# A nanobody against a DUF488 protein, swap by swap

Our starting design was a 116-residue nanobody, set against a DUF488 domain-containing protein from Enterobacterales, mostly on its loops. Every structure and outcome here was computed by a model, and none was measured.

The target: MKTSCFSLYKGDGRISIARYAPRNTPAGYRIYNKLAPGSWFNSVSEAKYNELFRNEILAPLDPRRTWDELHAMTGGYEPVLLCWEKPGEFCHRHLVASWFEQELGVTVSEYDPKATPQQALF

The starting nanobody: QVQLVESGGGLVRTGGSLRLSCAASGSLSSIYSMKWYRQAPGLQREWIATIGNLGGTFYASSVEGRFTGSRENEETVYLYLNNLEPEDTAVYYCEVLDPLEGEEYWGQGTQVTVSS

Co-folded model of the target and the binder:
């Protein structure tokens, strides 16, 4: 499982975890709203965001079930969790990655654009 | 369509302060957040701050504690630059993302020059 953003990753296995998914993204992504931030997402700063995301979004979820649901949604492709923020920007996708790593002992890494020529787009 | 205008750049001495502003025009009802970037000569554009449309703020570690973002209203954000160093010399850009249309809008930038 990997993380990326809508503007960078265009391949298979795309799952949106954004609160609002793009209307003009190419077909073939799925939506997983259970990992989207709450209504507070644009009104709080980082410390409060991390607290609310952990307590309201992650704490009610079973990590193994969530992992299995995400893999089932992609029909055999490696899931790539997407939100809007570019690499290096603050995004809840990194909280989800850390949660899977801590709870399941798996690796969830940010997609490396250097592996694909198309990644030099931005 | 959204148009962005940055202002407030200039020449300041080391340890000085500036306030940058970014004013957006056009349809703002779909605006998700306003972001600040900077680009020093010969370097890649660097993200420095995000101001959510309801006032949430996020900072790059390189500027946290020195720079403060705030929202004046639905159309205008500020970036307060404090304790400026020569390394903060760059063109500062604002960006707006419209998540419903999937469109990114950029300003033309405002120059900040920090003298020793």
């Amino acid at each position: 499982m990997k993380t990326s953003c809508f503007s960078l990753y265009k391949g298979d296995g795309r799952i949106s975890i954004a609160r609002y998914a793009p209307r003009n993204t190419p077909a073939g992504y799925r939506i997983y709203n259970k990992l989207a931030p709450g209504s507070w997402f644009n009104s709080v700063s980082e410390a409060k965001y991390n607290e609310l995301f952990r307590n309201e979004i992650l704490a009610p979820l079973d990590p193994r079930r969530t992992w299995d649901e995400l893999h089932a949604m992609t029909g055999g492709y490696e899931p790539v969790l997407l939100c809007w923020e570019k690499p290096g920007e603050f995004c809840h996708r990194h909280l989800v990655a850390s949660w899977f790593e801590q709870e399941l002992g798996v690796t969830v890494s940010e997609y490396d654009p250097k592996a694909t020529p198309q990644q030099a787009l931005f | 369509q959204v148009q962005l205008v940055e202002s407030g750049g200039g020449l300041v001495r080391t340890g000085g302060s500036l306030r940058l502003s970014c004013a957006a025009s056009g349809s703002l009802s779909s605006i998700y957040s306003m972001k600040w970037y900077r680009q020093a000569p010969g370097l890649q554009r660097e993200w420095i701050a995000t101001i959510g449309n309801l006032g949430g703020t996020f900072y790059a570690s390189s500027v946290e504690g020195r720079f403060t973002g705030s929202r004046e209203n639905e159309e205008t954000v500020y970036l307060y630059l404090n304790n400026l160093e020569p390394e903060d010399t760059a063109v500062y850009y604002c960006e707006v993302l419209d998540p419903l249309e999937g469109e990114e809008y950029w300003g033309q930038g405002t120059q900040v020059t920090v003298s020793s």

Numbering is sequential along each chain, with no antibody scheme. The nanobody's CDR2 lay along target residues Asn42 to Tyr49, and its Phe58 also reached the target's Phe90. In CDR3, Leu97 and Pro99 rested on the target's Trp84. Salt bridges joined binder Lys35 to target Glu89, binder Glu95 and Glu104 to target Lys86, and binder Glu101 to target Arg23.

Each mutant was compared with the parent sequence, the best design up to that point.

## 1. Position 54

Per the model, glutamine in place of Leu54 probably boosted affinity. This CDR2 residue kept the same backbone hydrogen bond to the target's Asn42 and still lay against Asn42 and Ser43. An amide may suit those polar neighbours better, though the gain could also reflect binder Tyr32 newly meeting target Tyr20. We carried Gln54 forward.

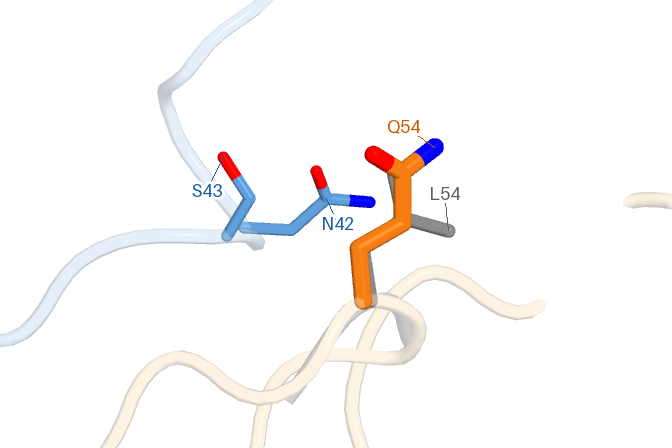
Glutamine (orange) in place of Leu54 (gray), with the target's Asn42 and Ser43 in blue. Throughout, dashed lines are the polar contacts of just the one model drawn; a bond that most other predictions lack is treated as absent in the text.

## 2. Positions 99 and 101

The binder bearing leucine in place of Pro99 and proline in place of Glu101 was predicted to engage the target more tightly than its parent. Pro99 had touched only the target's Trp84, whereas leucine also reached Tyr20 and Phe41, as did binder Ile31. Pro101 gave up glutamate's hydrogen bonds to target Asn24 and merely grazed Arg23. Fuller coverage of the aromatic patch may have helped, but the two CDR3 swaps came together, and both were kept.

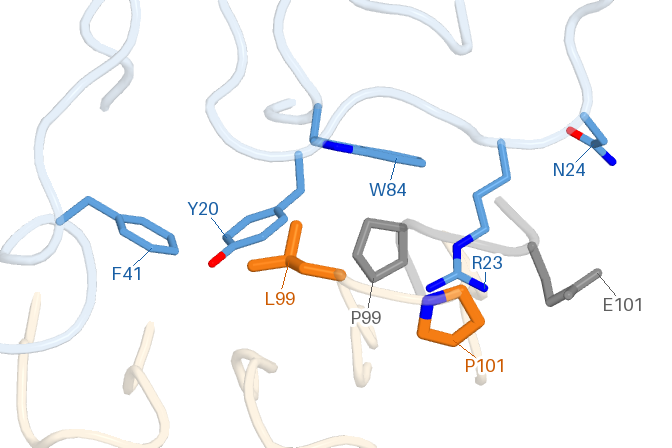
Leucine in place of Pro99 and proline in place of Glu101, with target Tyr20, Arg23, Asn24, Phe41 and Trp84.

## 3. Position 95

When tyrosine went in place of Glu95, predicted binding declined sharply. Glutamate had formed a salt bridge from CDR3 to the target's Lys86, and the mutant could not be placed reliably. Lost charge, added bulk or both may explain it, and we kept Glu95.

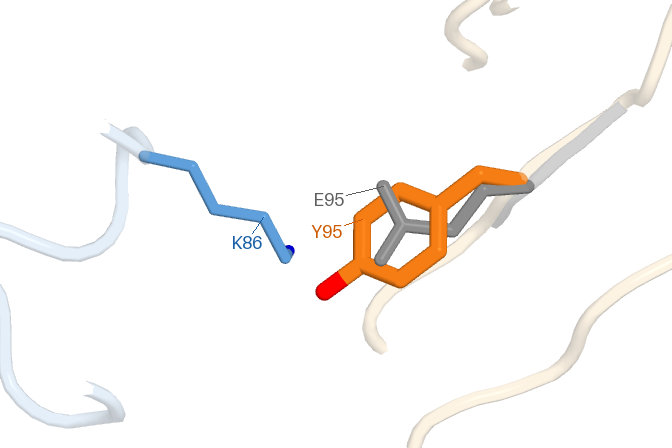
Tyrosine in place of Glu95, laid onto the parent's pose, with target Lys86.

## 4. Position 99

With glutamate in place of Leu99, the modelled interaction was strongly disfavoured. The residue still touched the target's Trp84, but lost Tyr20 and Phe41 and sat near the like charge of Glu85. An acid seems a poor match for aromatic rings with another acid alongside. Leu99 stayed.

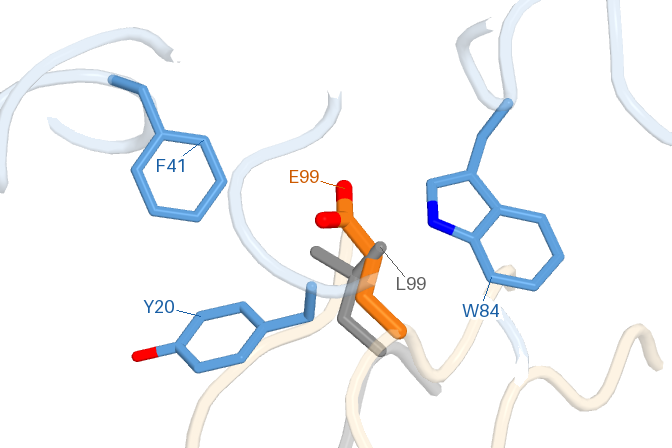
Glutamate in place of Leu99, with target Tyr20, Phe41 and Trp84.

## 5. Position 101

According to the model, phenylalanine in place of Pro101 probably lowered affinity a great deal. Proline had only brushed the target's Arg23, and the mutant gained a backbone hydrogen bond to Asn24. However, binder Leu99 and Leu100 lost target Tyr20, and binder Ile31 lost Phe41. The large ring may have shifted CDR3 on the aromatic patch, so proline remained.

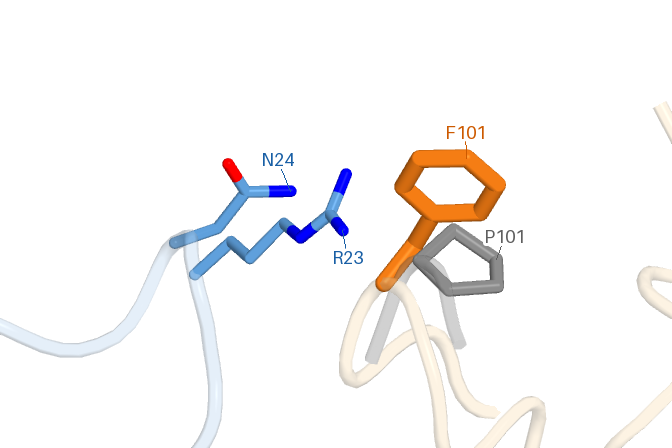
Phenylalanine in place of Pro101, with target Arg23 and Asn24.

## 6. Position 57

The mutant with asparagine in place of Thr57 was predicted to bind far less tightly. This CDR2 threonine had hydrogen-bonded to the target's Ser45 through both backbone and side chain, while asparagine yielded no trustworthy pose. Both are polar, so threonine's short, branched shape may have mattered. We kept it.

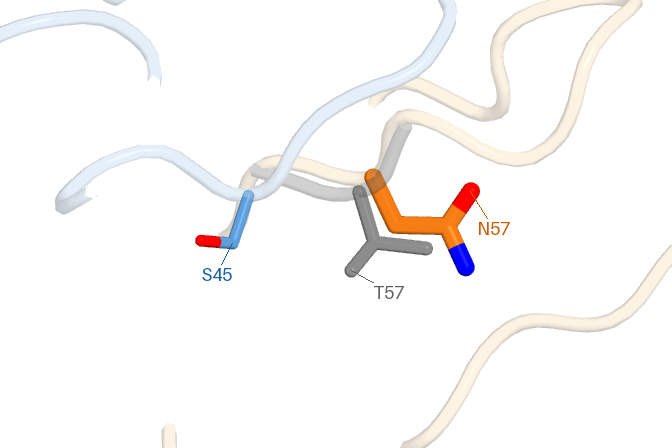
Asparagine in place of Thr57, with target Ser45.

## 7. Position 97

When tyrosine was introduced in place of Leu97, computed binding fell steeply. Both residues lay against the target's Trp84, but binder Leu99 now lost Phe41, and binder Thr57 and Phe58 lost contacts with Ser45. Despite new backbone hydrogen bonds elsewhere, the bigger ring seems to have unsettled the fit. Leucine stayed.

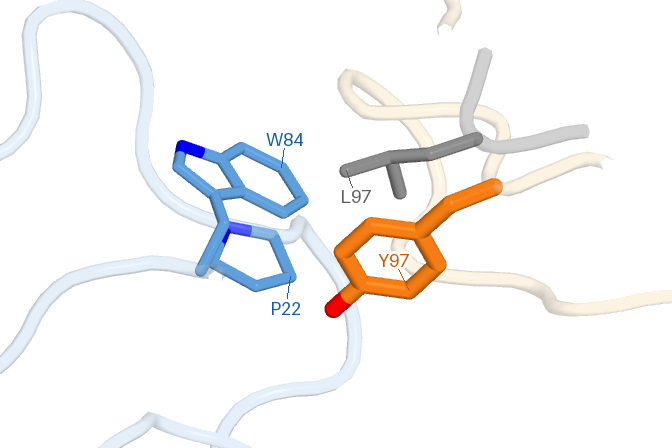
Tyrosine in place of Leu97, with target Pro22 and Trp84.

## 8. Position 31

Under the swap to tyrosine in place of Ile31, the predicted interaction was disfavoured. Isoleucine had reached from CDR1 to the target's Tyr20 and Phe41, whereas tyrosine made no lasting contact. That edge of the patch may only have room for a compact side chain, and we retained Ile31.

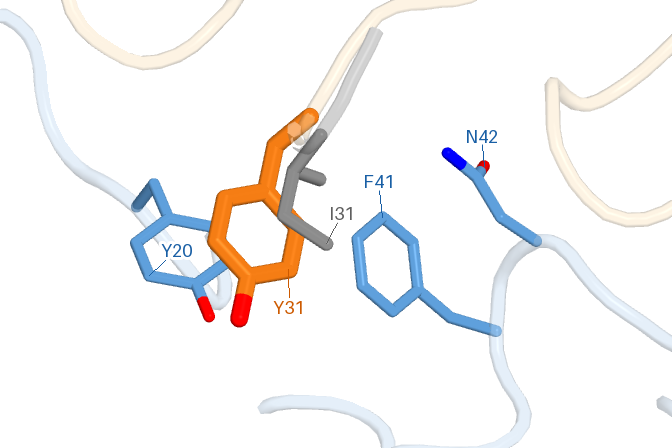
Tyrosine in place of Ile31, with target Tyr20, Phe41 and Asn42.

## 9. Positions 58 and 99

Per the model, leucine in place of Phe58 together with proline in place of Leu99 probably cut affinity severely. Leu58 held the target's Glu46 and Phe90 but lost Ser45 and Tyr49. Pro99 held only Trp84, and binder Thr57 lost its bonds to Ser45. Two patches thinned at once, so this mutant alone could not apportion the blame. Neither swap was kept.

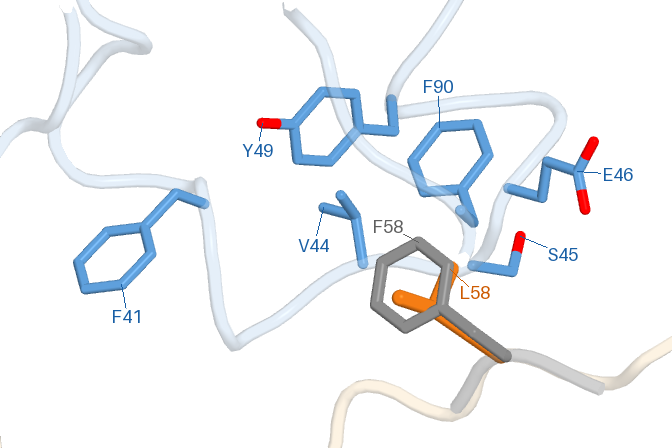
Leucine in place of Phe58, with target residues including Ser45, Glu46, Tyr49 and Phe90.

## 10. Position 58

The binder bearing tryptophan in place of Phe58 was expected to engage the target much less tightly. The indole kept the target's Glu46, reached Phe41 and hydrogen-bonded to the Val44 backbone, but abandoned Ser45, Tyr49 and Phe90. Binder Thr57 also let go of Ser45. Tryptophan was probably too large for phenylalanine's seat, and the parent sequence stood.

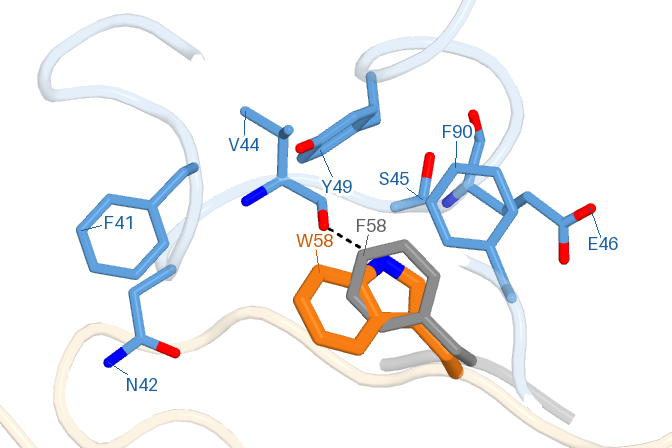
Tryptophan in place of Phe58, with target residues including Phe41, Val44, Glu46, Tyr49 and Phe90.

## 11. Position 53

When valine went in place of Asn53, predicted binding dropped markedly. Asparagine had hydrogen-bonded from CDR2 to the target's Asn42, which valine's hydrocarbon side chain cannot do. Valine scarcely reached it, and binder Tyr32 lost its backbone bond to Asn42 too. This spot appears to want a polar partner, so Asn53 stayed.

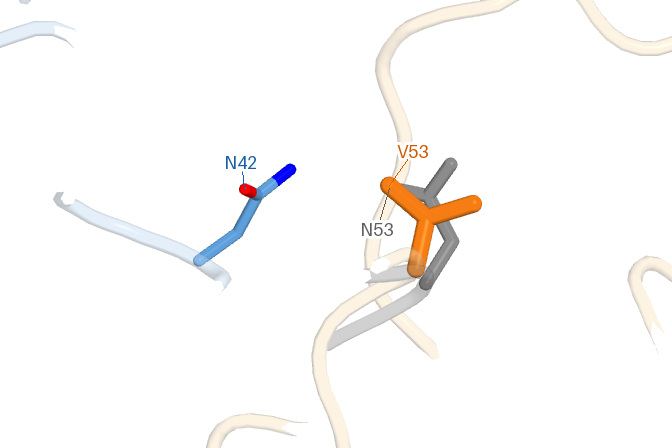
Valine in place of Asn53, with target Asn42.

## 12. Positions 56 and 100

With leucine in place of Gly56 and valine in place of Leu100, the computed interaction was heavily disfavoured. Gly56 had bonded backbone to backbone with the target's Asn42, while Leu100 had touched Tyr20 and made a backbone bond to Arg23. No dependable pose emerged. Crowding in CDR2 or shorter reach in CDR3 could be responsible, and both swaps were dropped.

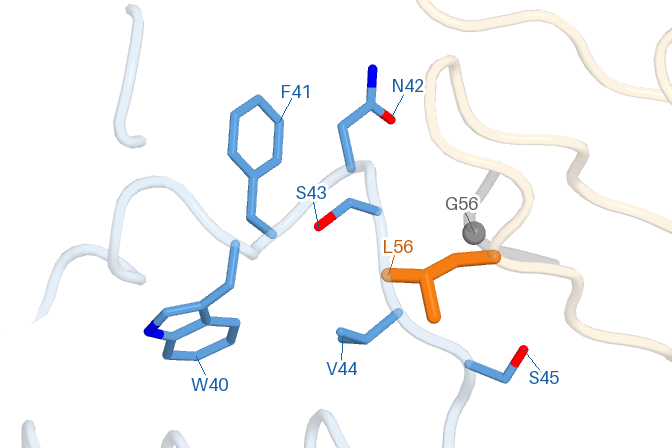
Leucine in place of Gly56, laid onto the parent's pose, with target residues Trp40 through Ser45.

## 13. Positions 58 and 102

In the model, tyrosine in place of Phe58 plus serine in place of Gly102 probably lowered affinity greatly. Phe58 had nestled among the target's Ser45, Glu46, Tyr49 and Phe90, and Gly102 had just skimmed Trp84. The mutant's position was too uncertain to show whether the added hydroxyl at 58 or a less flexible CDR3 was at fault. We kept neither.

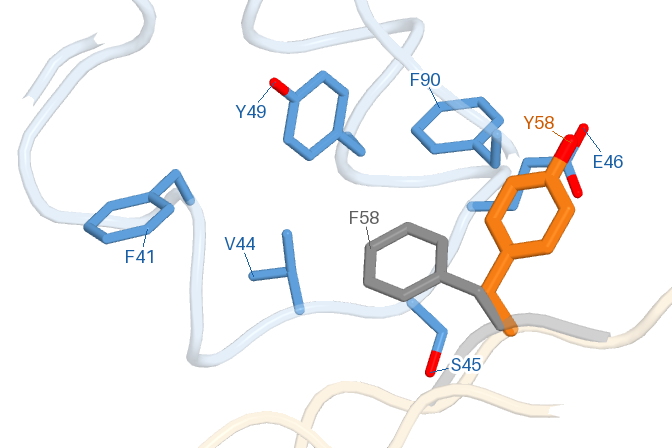
Tyrosine in place of Phe58, laid onto the parent's pose, with target residues including Ser45, Glu46, Tyr49 and Phe90.

## 14. Position 99

The binder bearing tyrosine in place of Leu99 was predicted to engage the target far more tightly. Tyrosine met the same target residues, Tyr20, Phe41 and Trp84, but its broad ring plausibly fitted them more fully. Binder Ser33 gained a hydrogen bond to target Asn42. The gain came even though binder Thr57 lost its backbone bond to Ser45 and binder Glu95 drew near the like-charged Glu89. This mutant became the parent sequence.

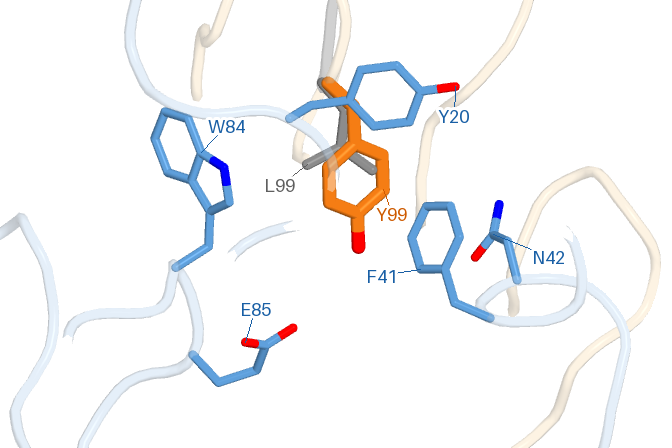
Tyrosine in place of Leu99, with target Tyr20, Phe41, Asn42, Trp84 and Glu85.

## 15. Position 32

When leucine was introduced in place of Tyr32, modelled binding declined. This CDR1 position kept its backbone hydrogen bond to the target's Asn42, and binder Gln54 even gained one. The contacts did not explain the decline. We kept Tyr32.

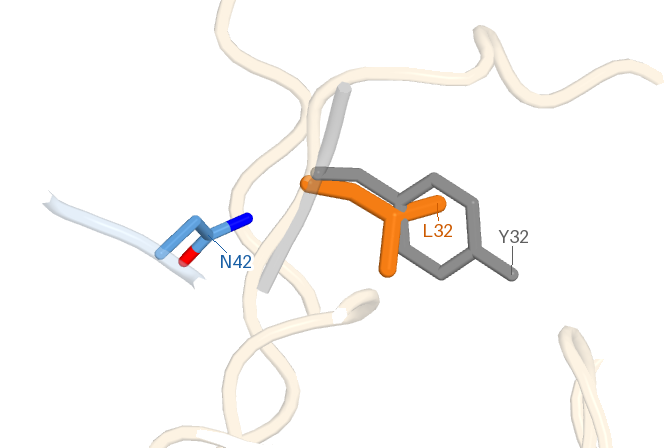
Leucine in place of Tyr32, with target Asn42.

## 16. Position 58

With leucine alone in place of Phe58, the predicted interaction was essentially unaffected. Leucine again held the target's Glu46 and Phe90 while losing Ser45 and Tyr49, suggesting that the first pair sufficed. That points to Pro99 as the likelier culprit in mutant 9, although the parent sequence had since changed. With nothing gained, Phe58 stayed.

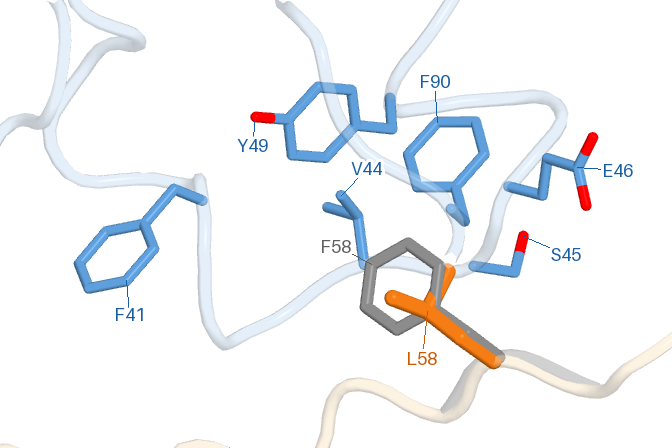
Leucine in place of Phe58, with target residues including Ser45, Glu46, Tyr49 and Phe90.

## 17. Positions 52 and 56

Per the model, histidine in place of Gly52 with serine in place of Gly56 probably weakened affinity drastically. His52 pressed on the target's Asn42, which glycine had hardly touched. Ser56 kept its backbone bond to Asn42, added a side-chain bond and reached Val44. Yet binder Tyr32 and Ser33 lost their bonds to Asn42, and binder Phe58 lost Tyr49. Either new side chain may have crowded the site, and both glycines stayed.

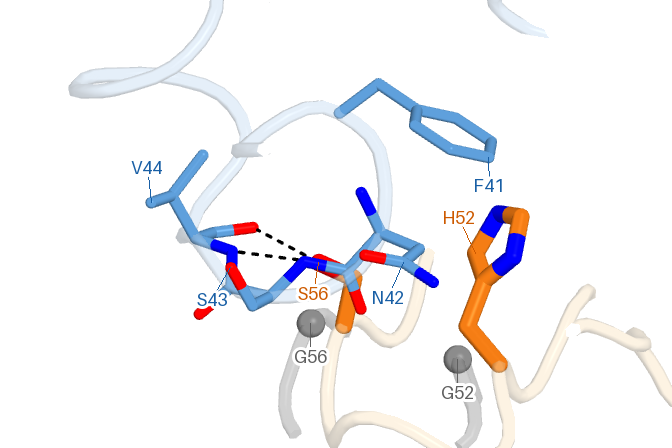
Histidine in place of Gly52 and serine in place of Gly56, with target Phe41, Asn42, Ser43 and Val44.

## 18. Position 97

The mutant with glycine in place of Leu97 was predicted to bind much less tightly. Removing the side chain that lay on the target's Trp84 left no credible pose. Since tyrosine had also fared badly, this position seems to need a medium-sized hydrophobic residue. Leu97 stayed.

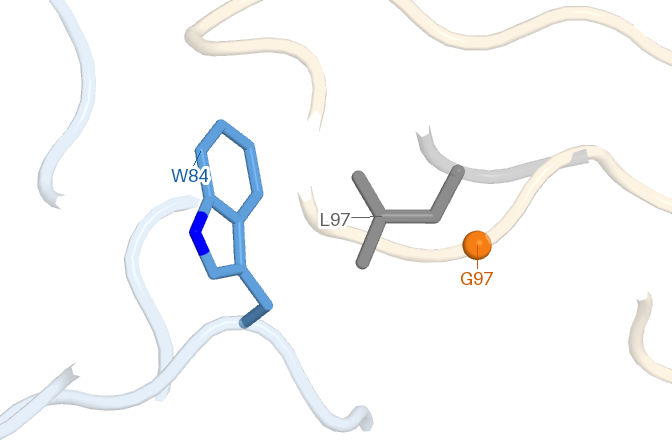
Glycine in place of Leu97, laid onto the parent's pose, with target Trp84.

## What this target wants

The best design overall was mutant 14, which differed from the start by Gln54, Tyr99 and Pro101. It had a confidently modelled interface and far better predicted binding than the starting nanobody.

Its sequence: QVQLVESGGGLVRTGGSLRLSCAASGSLSSIYSMKWYRQAPGLQREWIATIGNQGGTFYASSVEGRFTGSRENEETVYLYLNNLEPEDTAVYYCEVLDYLPGEEYWGQGTQVTVSS

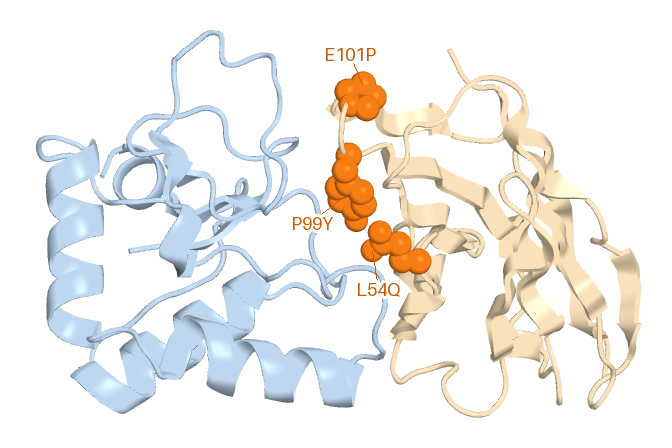
The final complex, with the target pale blue, the binder pale orange and the side chains that differ from the start as orange spheres.

The predictions favoured covering the target's Tyr20, Phe41 and Trp84 with an aromatic ring at binder position 99, flanked by the medium-sized hydrophobic residues Ile31 and Leu97. Around the target's Asn42 they favoured polar partners, namely binder Ser33, Asn53 and Gln54, along with backbone bonds from Tyr32 and Gly56. Glycines at 52 and 56 looked safest, though neither was changed alone, and Thr57 was preferred to asparagine.

At binder position 58, phenylalanine or leucine suited the target's Glu46 and Phe90. The target's Lys86 was matched by binder Glu95 and Glu104, and its Glu89 by binder Lys35, although only position 95 was tested.

The predictions argued against an acid at 99, larger rings at 31, 58, 95, 97 or 101, a nonpolar residue at 53, and trimming Tyr32 or Leu97. Above all, they seldom rewarded a new contact that came at the cost of the aromatic patch or the hydrogen bonds around Asn42.